The target is immunity protein 53 of a polymorphic toxin system.

Target sequence: MPVPPKQLKSLVEDEVDSHAYKHWPQLGEVTVRWRGSYGYLTGHWDDDEDDTGFPLARIEYLGSPEMWTFAIYQPSSDSYQESVLLNGRPVGTPNEALDCACTIHLAQTDDHTR

Starting minibinder: MSERLFRYAVEMRRLADAVLSAIRKGEPEKAEEALRRLDEFFEEISKVESPKDLVEAVRALHAVSENPPQ

Predicted starting complex, target first:
Amino acid sequence: MPVPPKQLKSLVEDEVDSHAYKHWPQLGEVTVRWRGSYGYLTGHWDDDEDDTGFPLARIEYLGSPEMWTFAIYQPSSDSYQESVLLNGRPVGTPNEALDCACTIHLAQTDDHTR
Amino acid sequence: MSERLFRYAVEMRRLADAVLSAIRKGEPEKAEEALRRLDEFFEEISKVESPKDLVEAVRALHAVSENPPQ
């Protein structure tokens, strides 16, 4: 199983957080936790003093910087379900995974305004 | 959820599984063909469905996986 190199991990962390700042400004930050080939995307509210955040998705490195699987976080089962991105593909970039997860989760939690 | 959107979700799952299977088996020509079929399917439904309905089809795919058939 390929493991993302340290430089790629750092790039992904910067890219998803920068992408969230531009496209998902209701989030204060997006962070990534790594375990083996997996990256776990977590969102944080600006006013979230807990700083634990809420899980968004898991991505899996497949050996190419532009090819990751996508699994959506399912709060009801506290688990990740392998799925497809908004363009129907089961693999893509970390930013595409972030967009899909935010579209699904933030639309459901949009009542968090103020 | 409409029966149409549910059928899209089932078909997207089938096509996506074929893509992942080929990638994991190290079969790049099969992966490219499976991806082409998936892209064609998504492009065809995008001609007749709104962006909101396409998101709902993706959401339906997630719901089917979480709540297996009874």
């Amino acid at each position: 199983m390929p493991v993302p190199p340290k430089q790629l991990k750092s790039l992904v962390e910067d890219e998803v957080d920068s992408h969230a700042y531009k496209h998902w400004p209701q989030l204060g930050e997006v962070t990534v936790r790594w375990r083996g080939s997996y990256g776990y995307l977590t969102g944080h509210w600006d006013d979230d003093e807990d700083d634990t955040g809420f899980p968004l998705a898991r991505i899996e490195y497949l050996g190419s910087p532009e090819m990751w699987t996508f699994a959506i976080y399912q709060p009801s089962s506290d688990s990740y379900q392998e799925s497809v991105l908004l363009n129907g593909r089961p693999v893509g970039t970390p930013n595409e995974a972030l967009d899909c997860a935010c579209t699904i989760h933030l639309a459901q939690t949009d009542d968090h305004t103020r | 959820m409409s029966e149409r959107l549910f059928r899209y979700a089932v078909e997207m799952r089938r096509l996506a599984d074929a893509v992942l299977s080929a990638i994991r088996k190290g079969e790049p020509e099969k992966a490219e063909e499976a991806l082409r079929r998936l892209d064609e399917f998504f492009e065809e439904i995008s001609k007749v469905e709104s962006p909101k309905d396409l998101v709902e089809a993706v959401r339906a795919l997630h719901a089917v996986s979480e709540n297996p058939p009874q």

Every structure here is predicted, and every verdict on binding is computed from those models rather than measured.

## Mutant 1

Q: With the starting binder as the template, what does R24N/E66N do?

A: It is predicted to diminish binding greatly. Binder R24, on helix 1, forms salt bridges with target E60 and E82, which the shorter, neutral asparagine cannot replace. On helix 3, N66 loses the hydrogen bond to target S76 and only grazes Q74. Either loss could matter.

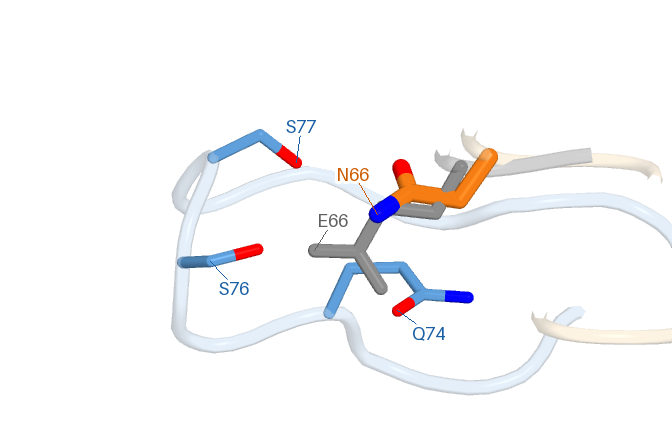
E66N beside target Q74, S76 and S77, with the old side chain gray, the new one orange and target residues blue. The close-ups each come from a single predicted structure, whose polar contacts are dashed; the text goes by what most predictions agree on, which may be fewer bonds.

## Mutant 2

Q: How does V19L/R24N/E66L fare?

A: It ranks far worse. In the template, V19 rests on target P90, R24 pairs with target E60 and E82, and E66 hydrogen-bonds to target S76. The mutant cannot be placed reliably, so its contacts are unknown, though R24N is again a suspect.

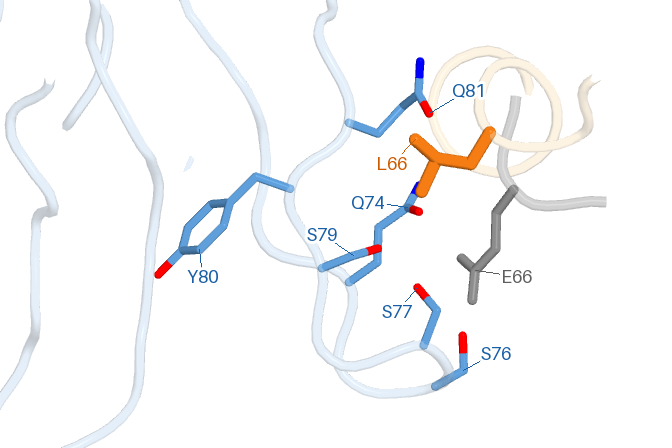
E66L, laid onto the template's pose, near target Q74, S76, S77, S79, Y80 and Q81.

## Mutant 3

Q: What follows from L20Y/L35W/H62N?

A: The set is computed to be strongly unfavorable. Binder Y20 adds hydrogen bonds to the target backbone, W35 on helix 2 moves from target R89 to P90 and V91, and N62 loses target I72 and Q74. Binder A16 and I23 also lose their packing, suggesting that the large rings crowd helix 1 out.

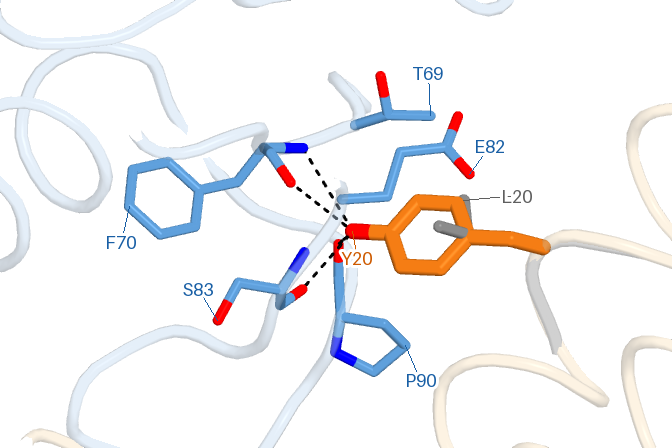
L20Y, with the old binder laid onto the new pose, among target T69, F70, E82, S83 and P90.

## Mutant 4

Q: What is the effect of R13E/L61Y?

A: It is predicted to improve binding and becomes the template. Binder R13 gives up a hydrogen bond to the target E82 backbone, and L61 its packing against target S83 and V84; neither replacement makes lasting contact. The binder shifts, bringing its M12, K52 and V55 against target G88, T103 and L86, respectively. This reseating may explain the gain.

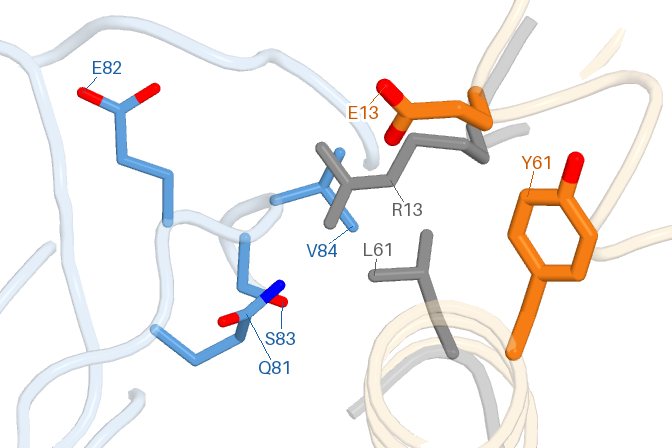
R13E/L61Y near target Q81, E82, S83 and V84.

## Mutant 5

Q: Where does I23V/E56K/H62R rank?

A: It ranks worse. The smaller binder V23 trades target V91 for target L62, while R62 keeps a hydrogen bond to the target E82 backbone but loses Q81. Binder positions 55 and 56 both leave target I104, so helix 3 may be less well anchored.

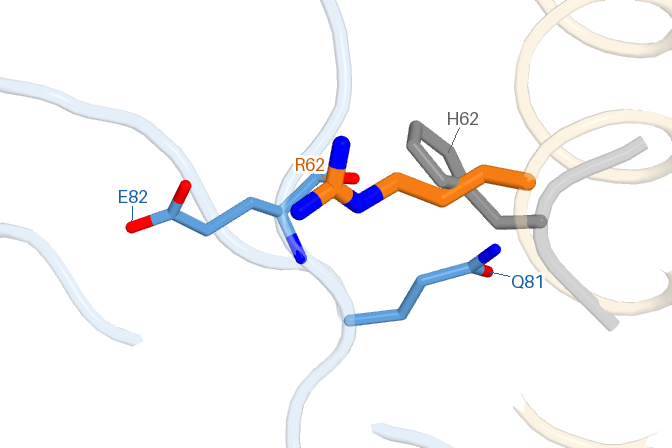
H62R beside target Q81 and E82.

## Mutant 6

Q: How does the template respond to E43D/H62Q/E66R?

A: These substitutions are predicted to boost binding and are carried forward. Binder R66 forms a salt bridge with target E82, where E66 has no stable partner. Binder Q62 lies against target S83, giving up the histidine's hydrogen bonds, and position 43 stays outside the interface. The charge pairing plausibly helps, but its effect is not isolated.

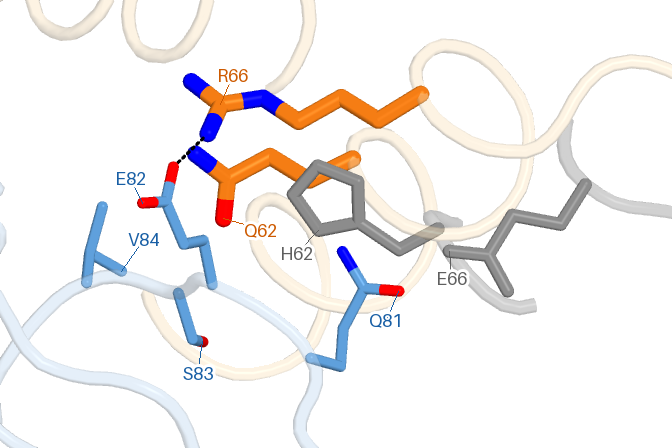
H62Q/E66R alongside target Q81, E82, S83 and V84.

## Mutant 7

Q: What happens with A16W/Q62S?

A: The ranking is essentially unchanged, and the template stays. Binder W16 reaches beyond target P90 to E82, S83 and V84, while the short S62 loses its packing on target S83. Binder L20 leaves target P90 and R24 loses target E82, so gains and losses may cancel.

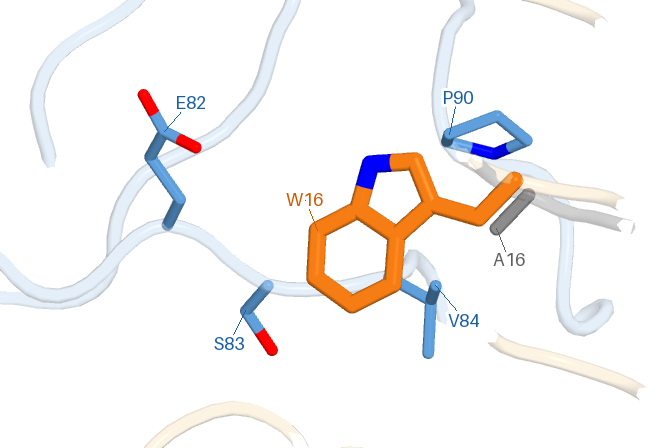
A16W among target E82, S83, V84 and P90.

## Mutant 8

Q: How does L20A/A63V compare?

A: It is predicted to impair binding severely. Binder A20 no longer reaches target P90, and V63 loses a faint contact with target Q81. The pose shifts and binder R66 loses its salt bridge, suggesting that leucine's nonpolar bulk helps hold the binder in place.

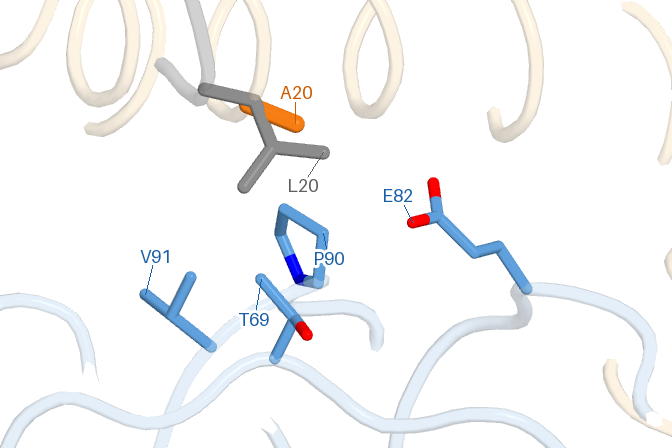
L20A near target T69, E82, P90 and V91.

## Mutant 9

Q: What comes of V19P/L20V/L38E?

A: This mutant ranks much worse. Binder P19 and V20 still touch target P90, while position 38 moves from target R89 to G88, and binder R66 loses its salt bridge. Proline may strain helix 1, and glutamate puts a charge where a nonpolar side chain was packed.

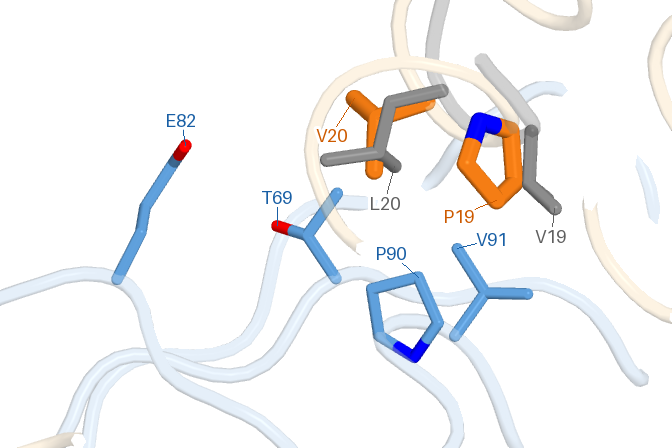
V19P/L20V near target T69, E82, P90 and V91.

## Mutant 10

Q: What does A16M/F42Y/Q62R do?

A: It is computed to be highly unfavorable. Binder M16 adds target V84, Y42 hydrogen-bonds to the target L86 backbone, and R62 to the backbone of target E82 and S83. Binder R24 meanwhile loses target E82, and R59 its hydrogen bond to target S83. These mixed changes do not clearly explain so large a drop.

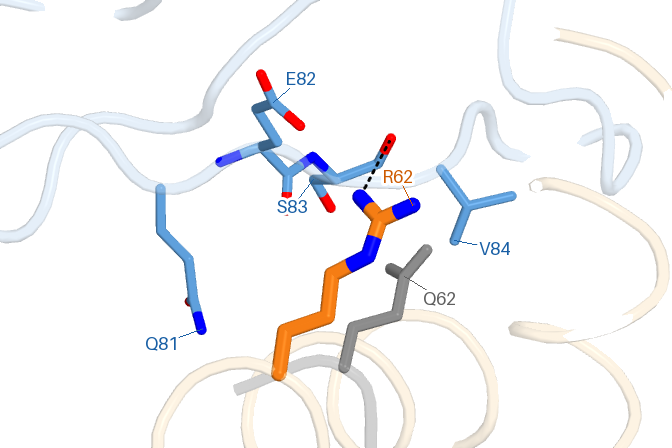
Q62R beside target Q81, E82, S83 and V84.

## Mutant 11

Q: How does V55F/A63L fare?

A: The pair is predicted to diminish binding. Binder F55 extends from target L86 to V84, C100 and I104, and L63 settles against target Q81, but R59 loses its hydrogen bond to target S83. The added bulk may disturb how helix 3 sits, despite covering more surface.

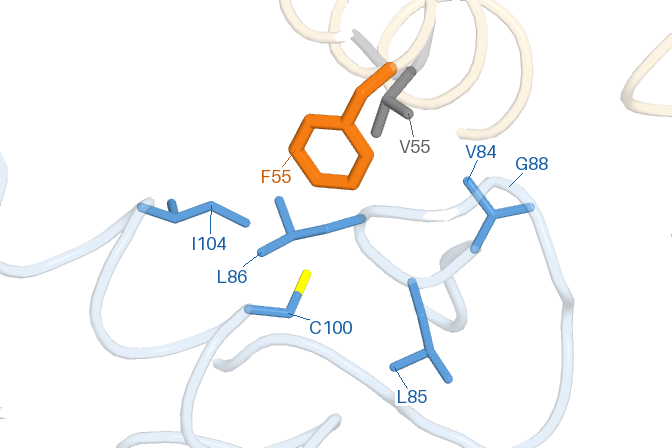
V55F among target V84, L85, L86, G88, C100 and I104.

## Mutant 12

Q: Where does M12L/V19L/K52A land?

A: It ranks about level with the template and is not kept. Binder L19 holds target P90 as valine does, L12 loosens from target G88, and A52 merely brushes the target. Binder R59 again loses its hydrogen bond to target S83, so that loss alone seems unlikely to explain earlier declines.

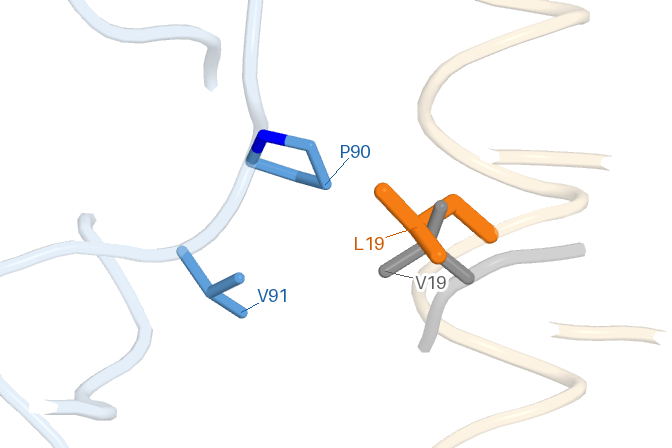
V19L beside target P90 and V91.

## Mutant 13

Q: What is the effect of D39E/Q62R?

A: It ranks far worse. Binder E39 preserves the salt bridge to target R89, and R62 adds packing and a backbone hydrogen bond at target E82, while R59 loses its bond to target S83. The contacts explain little, although both longer side chains may be costlier to hold still.

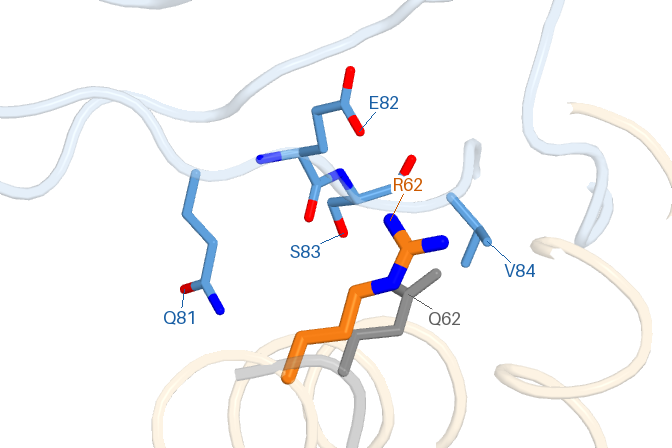
Q62R near target Q81, E82, S83 and V84.

## Mutant 14

Q: What happens with E44R/R59N?

A: The pair is computed to be favorable and joins the template. Position 44 stays clear of the target. Binder N59 keeps the hydrogen bond to target S83 but sheds arginine's other contacts. Binder L38 now meets target G88, and F42 and P51 meet target L86, although R66 loses its salt bridge. The shorter side chain may let the binder settle against this loop.

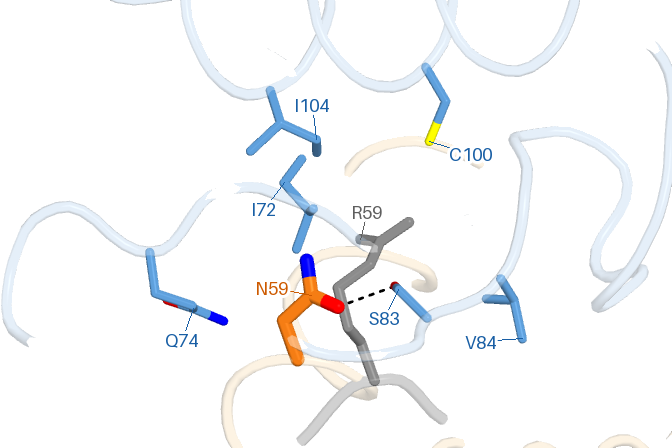
R59N among target I72, Q74, S83, V84, C100 and I104.

## Mutant 15

Q: How does D39E/F42N/E56I compare?

A: It is predicted to impair binding sharply. Binder N42 exchanges the ring's packing across target L86, N87 and G88 for a backbone hydrogen bond. Binder E39 retains target R89, I56 only skims target I104, and L38 and P51 lose their contacts. A small polar group appears a poor substitute for the aromatic surface.

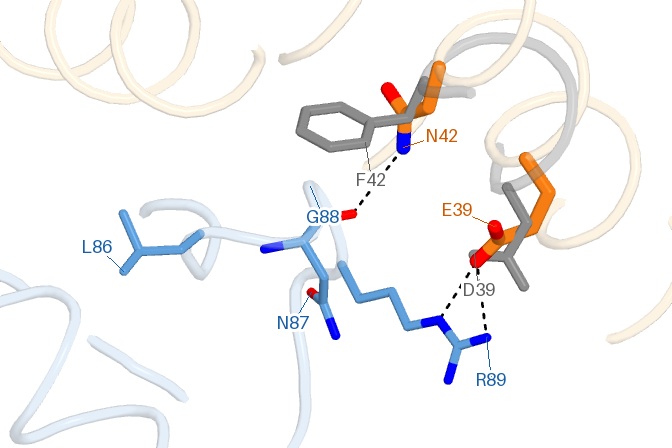
D39E/F42N alongside target L86, N87, G88 and R89.

## Mutant 16

Q: What follows from A16I/P51V?

A: The mutant ranks much worse. Binder I16 adds target V84 to its P90 contact, but V51 scarcely reaches target L86. Binder L38 leaves target G88 and R89, and F42 leaves target L86. Extra packing on helix 1 may come at the expense of helix 2.

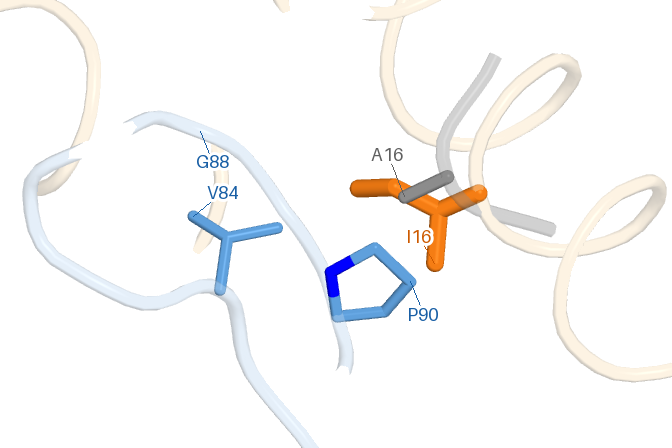
A16I near target V84, G88 and P90.

## Mutant 17

Q: What does A16L/V55I/Q62R do?

A: It is computed to be unfavorable. Binder L16 and I55 both gain target V84, but I55 loses target C100 and I104. Binder R62 swaps a backbone hydrogen bond at target E82 for a salt bridge. Binder L38 and F42 again lose loop contacts, which may outweigh the additions.

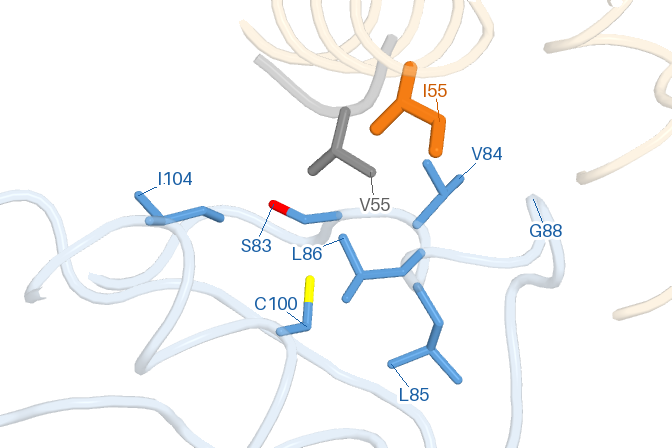
V55I among target S83, V84, L85, L86, G88, C100 and I104.

## Mutant 18

Q: How does the template respond to A16V/R24T?

A: The substitutions are predicted to diminish binding greatly. Binder T24 loses the salt bridges to target E60 and E82. Binder V16 adds target V84, while F42 and P51 leave target L86. Lost charge pairing and looser loop packing may both contribute.

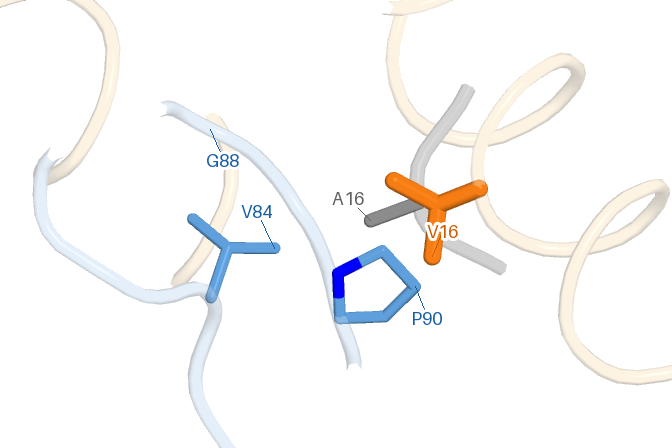
A16V beside target V84, G88 and P90.

## Mutant 19

Q: Where does V19L/I23L/L35V rank?

A: It ranks about the same, so the template stays. Each substitution keeps its partners: binder L19 has target P90, L23 has target M67 and V91, and V35 has target R89. These positions seem to tolerate modest changes among aliphatic side chains.

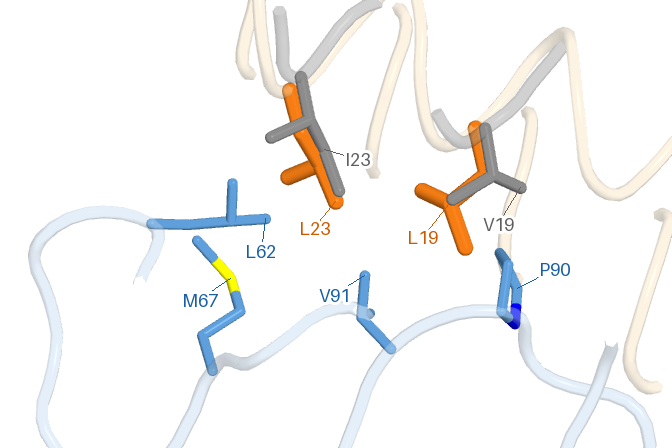
V19L/I23L near target L62, M67, P90 and V91.

## The final design

The best design carries R13E/E43D/E44R/R59N/L61Y/H62Q/E66R, from mutants 4, 6 and 14. It ranks far better than the start, with a confidently predicted interface.

Final sequence: MSERLFRYAVEMERLADAVLSAIRKGEPEKAEEALRRLDEFFDRISKVESPKDLVEAVNAYQAVSRNPPQ

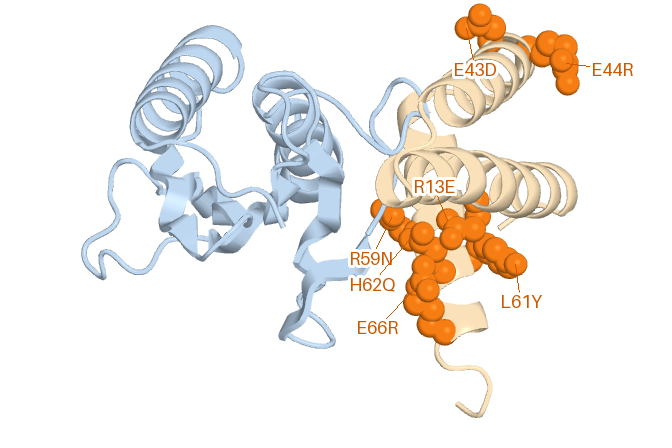
The final complex, with the target pale blue, the binder pale orange and side chains that differ from the start as orange spheres.

## What this target wants

The predictions favor nonpolar cover for the target loop from V84 to V91. Binder A16, V19 and L20 surround target P90, and I23 meets target M67 and V91. Binder L35, L38 and the aromatic F42 cover target L86 through R89. On helix 3, compact P51, V55 and V58 pack against target V84, L86, C100 and I104, with binder K52 and E56 also leaning on the target helix.

Around this patch, they favor complementary charges, with binder R24 facing target E60 and E82 and binder D39 facing target R89. Neutral amides suit binder positions 59 and 62, hydrogen-bonding to target S83 and the E82 backbone.

They disfavor mutants that replace binder L20, R24 or F42, lengthen D39, enlarge V55 or put arginine at 62, and no mutant enlarging A16 ranks better. Because substitutions always come in groups, these individual preferences are inferences. Overall, the models favor keeping the whole loop covered over adding contacts at any single position.